# Mutating a nanobody against a DUF6129 domain

How does a binder grip a surface that mixes charge with grease? This site on a bacterial DUF6129 domain-containing protein sets acidic and basic helix residues beside aromatic strands and leucine-bearing loops. Its nonpolar patches invite burial, while its charged groups give up water only at a cost.

Target: MITTNQVNAIAAEIEALGVDESTISVLRQQYQSIHFTYCMDDDLPNNTPVIEHKDFNLYLVDGREHCLCLTNDYEAATGIVVAEVIAD

Starting nanobody: EVQLQASGGGLVQPGGSLRLSCAASGITVSYAITSWYRQAPGKQREVVATIIGSEPLYYQDSVEGRFTISRDMAKNTVYLQMNSLKPEDTAVYFCNANSFYGPPGRYWGQGTQVTVSS

Backbone model:
């Protein structure tokens, strides 16, 4: 379970620290119950993020049991994808 | 420690088929977002297909219906089945994995050349 307050706080922190692996490492330490990965938003075109930002999008992932899938259900969510947006 | 081994490229005629393989070690593809990218000479690298867990998330419009991304858990391998190949599919193909678990991170394989020519 991930809350909207957590997602908003995470987004604000990424905005302040920048979109890179060091920021993801900080988030992993701060939110030990949430699994984070980083990718390029180009890896996930045509998917709906829960946070849209100029420099990154956030997506929720349900990774319970033997399943890994994108979700928009905060109660089912166990992980967050931080997807970097690269401007042309 | 983490390695992605991309293979399966080659020279084929238009209309032919190839299957690319991305064998992972050090991470588990079931807990990763895996993409195939390609880069033609003088062009930017572009994403071709993406899979999360066992479910394809994305195909580029130019390959949809011809390419299929899939995985094999027993071999810890992601595949790109390329059918009805066209000269414009000629590129170096790279696999990319974004792992959530042990160790989390973003990893790249070396490229494999695909050439479609008569």
């Amino acid at each position: 379970m991930i809350t909207t307050n957590q997602v908003n706080a995470i987004a604000a922190e990424i905005e302040a620290l920048g979109v890179d692996e060091s920021t993801i490492s900080v988030l992993r330490q701060q939110y030990q119950s949430i699994h984070f990965t980083y990718c390029m938003d180009d890896d996930l075109p045509n998917n709906t993020p829960v946070i849209e930002h100029k420099d990154f999008n956030l997506y929720l992932v349900d990774g319970r049991e033997h399943c890994l899938c994108l979700t928009n259900d905060y109660e089912a969510a166990t992980g967050i994808v931080v997807a970097e947006v690269i401007a042309d | 420690e983490v390695q992605l081994q991309a293979s399966g490229g080659g020279l084929v005629q238009p209309g032919g088929s190839l299957r690319l393989s991305c064998a992972a070690s050090g991470i588990t593809v079931s807990y990763a977002i895996t993409s195939w990218y390609r880069q033609a000479p003088g062009k930017q690298r572009e994403v071709v297909a993406t899979i999360i867990g066992s479910e394809p998330l994305y195909y580029q419009d130019s390959v949809e219906g011809r390419f299929t991304i899939s995985r094999d858990m027993a071999k810890n391998t992601v595949y790109l089945q390329m059918n009805s190949l066209k000269p414009e599919d000629t590129a170096v193909y790279f696999c990319n994995a974004n792992s959530f678990y042990g160790p989390p991170g973003r990893y790249w394989g070396q490229g494999t050349q695909v050439t479609v020519s008569s």

Every structure and binding outcome here comes from computation, not measurement. Numbering runs sequentially along each chain, without an antibody scheme. All mutations are in the nanobody, and each design is made from the current lead, initially the starting sequence.

## F100V and P104S

Does the F100V/P104S design retain less predicted affinity than the current lead? Yes, it is predicted to retain less. In CDR3, F100 nestles among target H35, F36, T37, V61, L68 and V81, while P104 rests against target R28. Valine may underfill that pocket and serine loosen the loop, but the variant has no reliable pose to check.

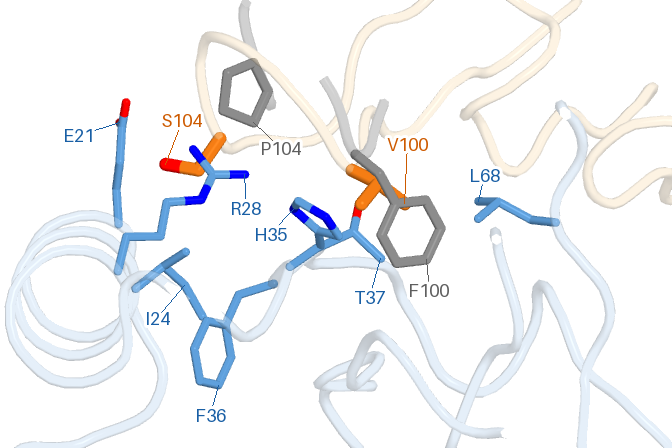
F100V and P104S near target R28, H35, F36 and L68, with old side chains gray, new ones orange and target residues blue. These views use one predicted model apiece and draw its polar contacts as dashes; a bond that most other predictions lack is treated as absent in the text.

## I33L

Is the I33L design expected to be a poorer binder? No, it is predicted to be better, and becomes the current lead. In CDR1, isoleucine lies against target L44 and V81, whereas leucine only grazes them and D43. Binder I52 gains contact with target V61, so shifting the side-chain branch may help neighbouring residues settle.

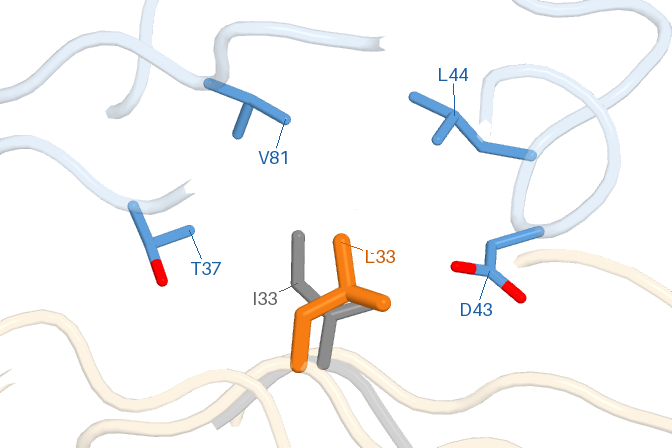
I33L near target D43, L44 and V81.

## P104G and R106K

Is P104G with R106K expected to keep, gain or lose binding? It is likely to lose a great deal. In CDR3, glycine only brushes target R28, and lysine keeps target Y38 but drops arginine's salt bridge to D43. New backbone hydrogen bonds to R28 apparently cannot compensate, perhaps because the loop is floppier.

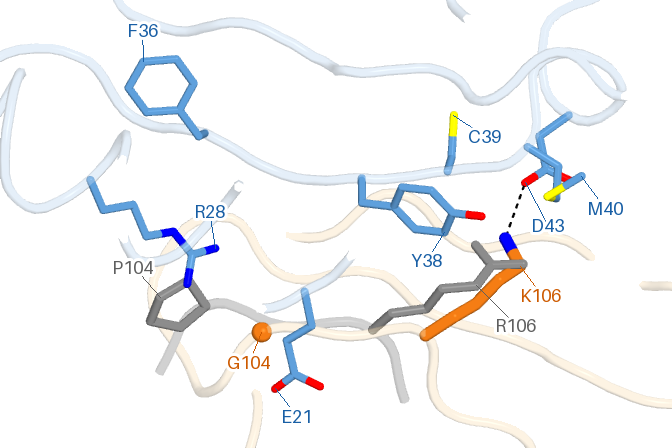
P104G and R106K near target R28, Y38 and D43.

## A32Y and I52W

Do A32Y and I52W favour binding? They strongly disfavour it in the prediction. CDR1's A32 skims target L68, and CDR2's I52 sits against target V61, L68 and L70. Two large rings may crowd this patch, though no dependable pose emerges.

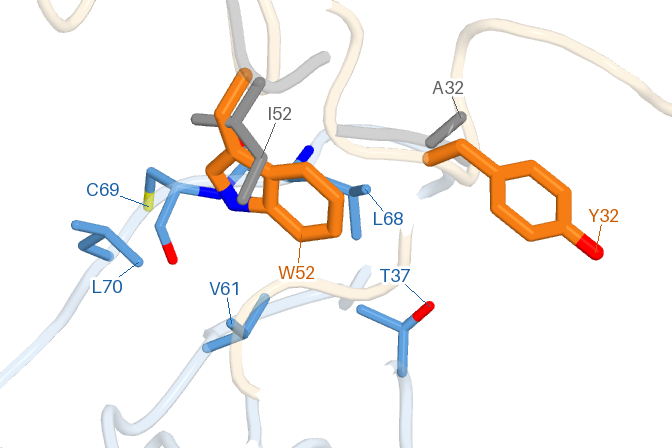
A32Y and I52W, laid onto the earlier design's pose, near target V61, L68 and L70.

## Y58M and R106W

Is the Y58M/R106W design predicted to bind more tightly? No, far less tightly, as modelled. The mutations remove a CDR2 ring from target P45 and a CDR3 charge from target D43. With the variant's placement uncertain, neither can be singled out.

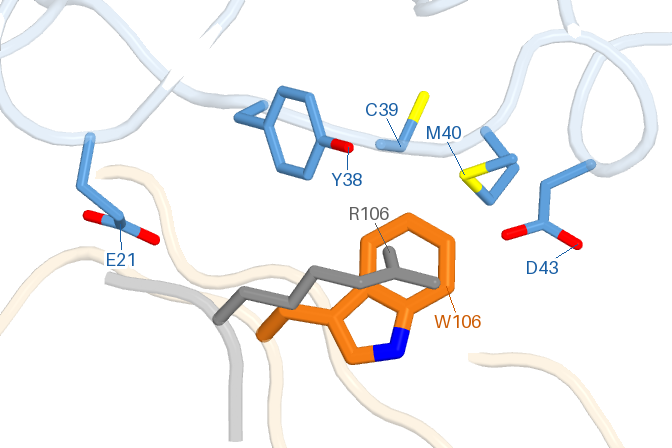
R106W near target Y38 and D43.

## S30L and P104N

Would S30L with P104N be expected to bind less well than the current lead? Yes, weaker binding is predicted. In CDR1, leucine finds only glancing contact with target H66 and L68. In CDR3, asparagine leaves target R28 for I24 and a hydrogen bond to the E21 backbone, which may not repay losing proline's rigidity.

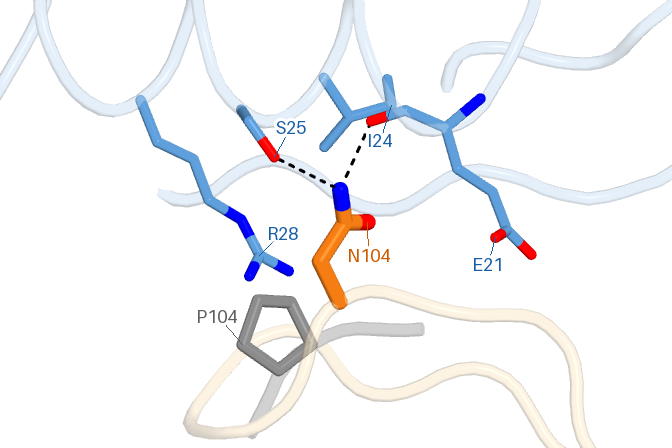
P104N near target E21, I24 and R28, with the old binder laid onto the new pose.

## S35V

Does the S35V design retain less computed affinity? No, it is predicted to retain about the same, and the current lead stands. This CDR1 position trades a hydrogen bond to target D43 for nonpolar contact with it. Nearby contacts shift both ways, and the bond appears replaceable.

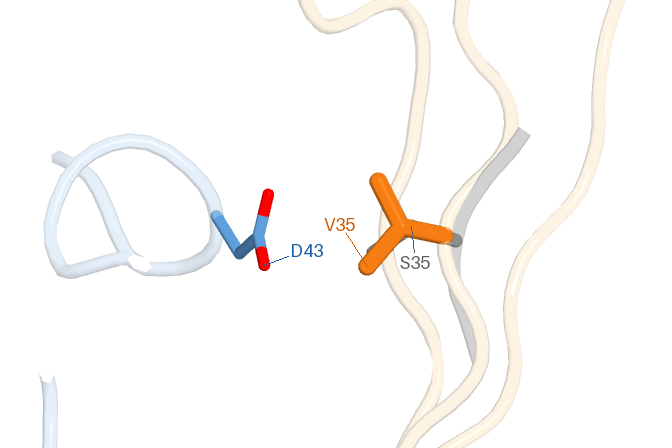
S35V beside target D43.

## L33M and N98Y

Is the L33M/N98Y design modelled as a poorer binder? Yes, it is predicted to be much poorer. L33 sits lightly by target L44 and V81, and CDR3's N98 lies against target C39. A longer chain and a bulky ring may not fit there, but the model cannot place the variant convincingly.

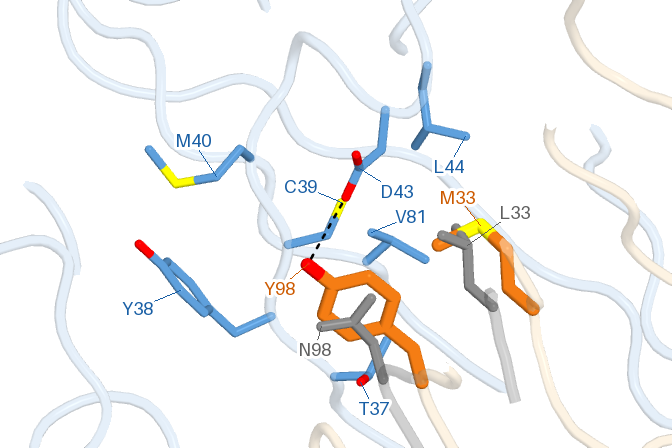
L33M and N98Y near target C39, L44 and V81.

## S35N and N96K

Should S35N with N96K keep, gain or lose binding? It is expected to lose binding. Asparagine hydrogen-bonds to the backbone of target D43, and the CDR3 lysine forms a salt bridge with its side chain. However, binder Y37 and T50 no longer press against D43, and binder V47 leaves target D42, suggesting that the longer residues disturb an existing fit.

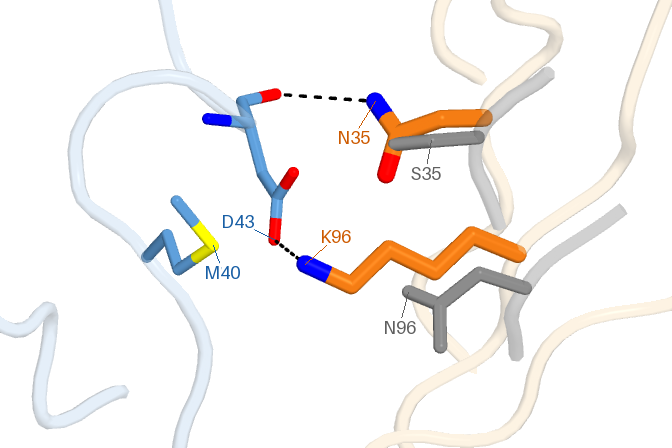
S35N and N96K near target M40 and D43.

## E55Q and P104S

Do E55Q and P104S favour binding? No, they are predicted to disfavour it. The CDR2 glutamine draws closer to target C69 and hydrogen-bonds to the L70 backbone, while serine leaves target R28 for I24. Binder Y37 and V47 also loosen around the acidic helix. Proline's loss is again a suspect, though never tested alone.

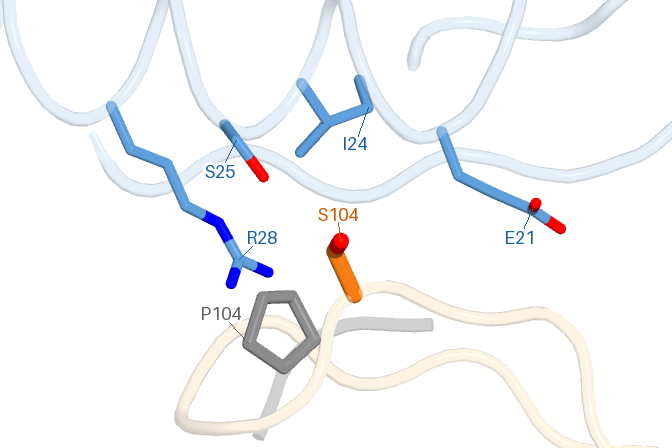
P104S near target I24 and R28, with the old binder laid onto the new pose.

## Y31T and Y101K

Is the Y31T/Y101K design expected to bind more tightly? No, its computed binding is far weaker. CDR1's Y31 hydrogen-bonds to target H66, whereas threonine merely skims L68. In CDR3, lysine still meets target H35, but a flexible cation may suit histidine less well than a ring does. The two effects cannot be separated.

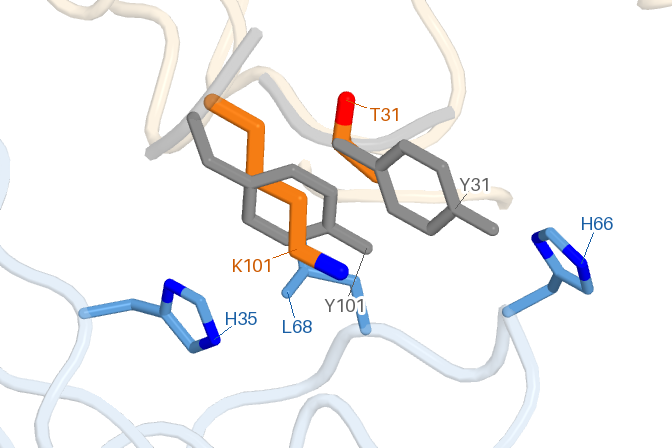
Y31T and Y101K near target H35, H66 and L68.

## Y31T and E55F

Would Y31T with E55F be expected to bind less well? Yes, much weaker binding is predicted. Threonine again replaces the tyrosine at target H66, while a large nonpolar ring replaces a glutamate that hardly reaches target C69. No trustworthy pose results, leaving the cause open.

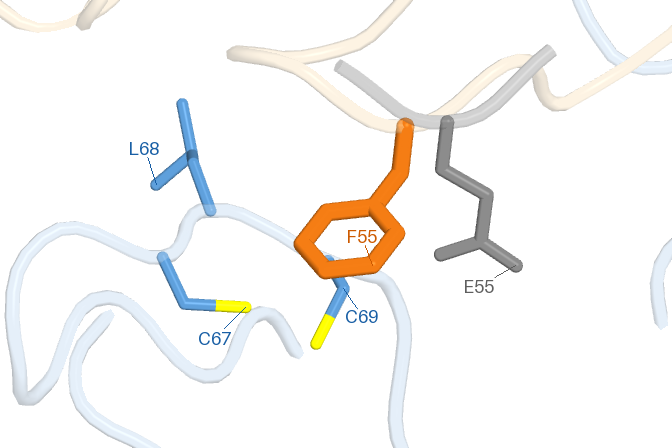
E55F near target C67, L68 and C69.

## L33H and G53F

Does the L33H/G53F design retain less modelled affinity? Yes, far less is predicted. Histidine brings polarity near target L44 and V81, and phenylalanine adds bulk where CDR2's glycine skirts target L68. Either could spoil the fit, but the pose is too uncertain to say.

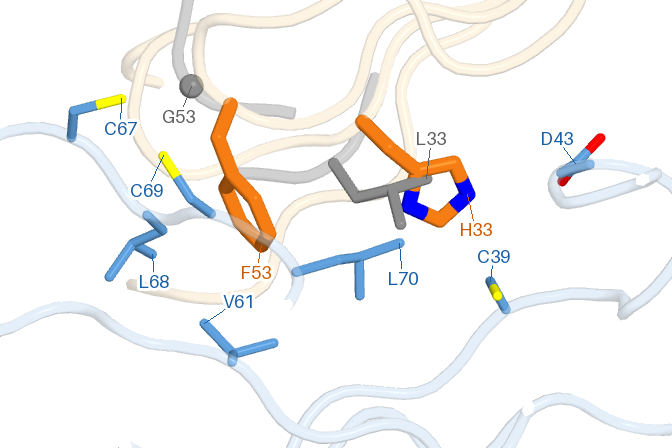
L33H and G53F near target D43, V61 and L68.

## L57T

Is the L57T design expected to be a poorer binder? Yes, it is predicted to be far poorer. This CDR2 leucine lies against target L70, whereas threonine loses that contact and makes a backbone hydrogen bond to target N47. As the only mutation, it points to the value of nonpolar contact with L70.

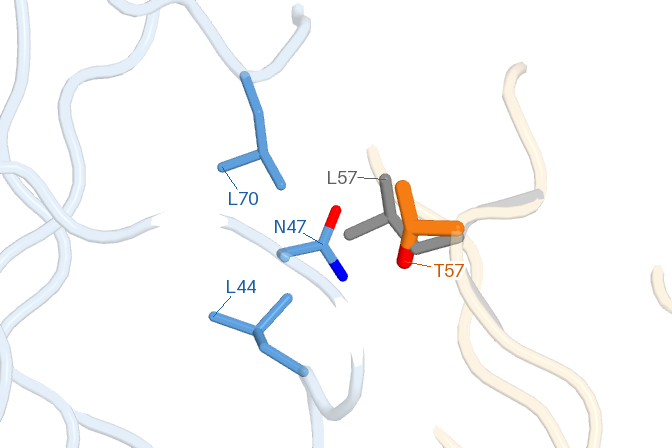
L57T near target L44, N47 and L70.

## Y31N and Y58H

Is Y31N with Y58H expected to keep, gain or lose binding? It is likely to gain, and becomes the current lead. Asparagine gives up the hydrogen bond to target H66, so that bond appears dispensable. Histidine keeps a ring against target P45, and binder L57 gains contact with target L44. The smaller ring may let CDR2 settle, though neither mutation is isolated.

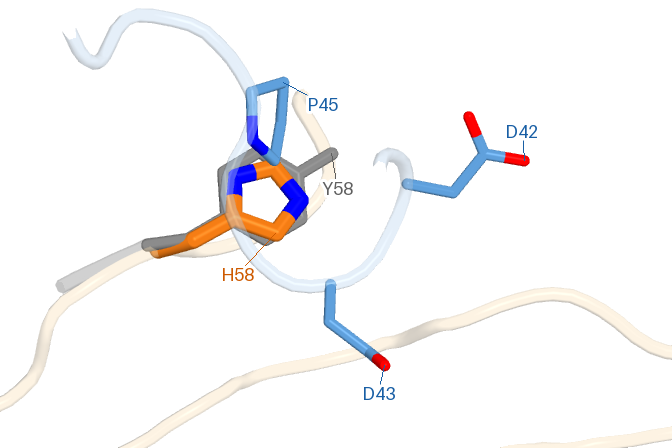
Y58H near target D42, D43 and P45.

## S30W and R106H

Do S30W and R106H favour binding? No, the prediction goes against them. Tryptophan only brushes target H66 and L68, gaining little for its size. Histidine keeps target Y38 but loses the D43 salt bridge, and binder L57 slips off target L44. Which change matters most is unclear.

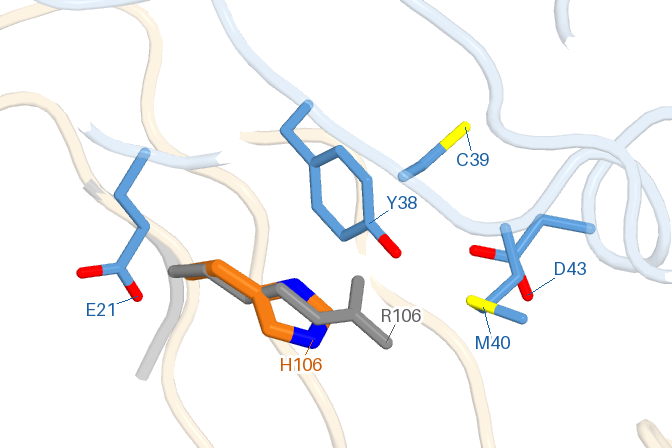
R106H near target Y38 and D43.

## I52L and H58K

Is the I52L/H58K design expected to bind more tightly? Yes, it is predicted to, and both mutations are kept. Leucine extends position 52's contact from target L68 to C69 and L70. Lysine lies along target L44 and P45 and hydrogen-bonds to the backbones of D42 and L44, plausibly suiting this acidic stretch. Binder R106 loses its D43 salt bridge, so that pairing seems optional.

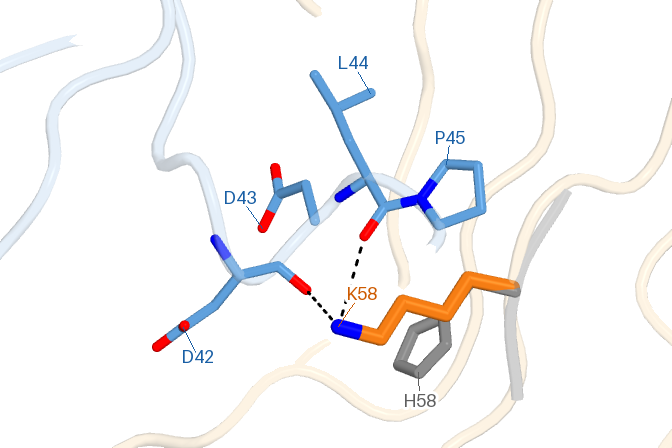
H58K near target D42, L44 and P45.

## The resulting nanobody

Which design comes out best overall? It carries Y31N, I33L, I52L and Y58K. It is predicted to bind far better than the start, with a confidently modelled interface.

Final sequence: EVQLQASGGGLVQPGGSLRLSCAASGITVSNALTSWYRQAPGKQREVVATILGSEPLKYQDSVEGRFTISRDMAKNTVYLQMNSLKPEDTAVYFCNANSFYGPPGRYWGQGTQVTVSS

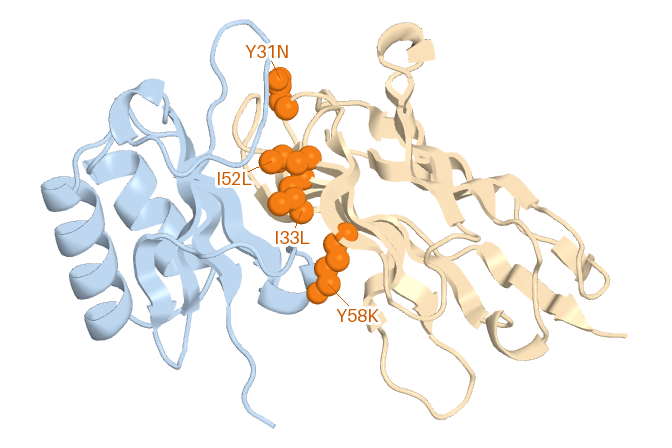
The final complex, with the target pale blue, the binder pale orange and side chains that differ from the start as orange spheres.

## What does this target want from a binder?

The predictions favour nonpolar contact with the target's L68–L70 loop, supplied by binder L52 and, with the clearest evidence, L57. Leucine also outperforms isoleucine at binder position 33. The aromatic binder residues F100 and Y101 cover the target's strand around H35, although neither is tested alone.

Around target D42–P45, the favoured design offers hydrogen-bond donors: binder S35, framework Y37, T50 and K58, with valine tolerated at 35. Binder P104 and R106 seem worth keeping, since every design replacing either is predicted to be weaker, though always alongside another mutation.

The predictions discourage a small polar residue at binder position 57 and, more tentatively, bulky rings at 32, 52, 53, 55 and 98. They also discourage adding hydrogen bonds or salt bridges at the expense of an existing close fit.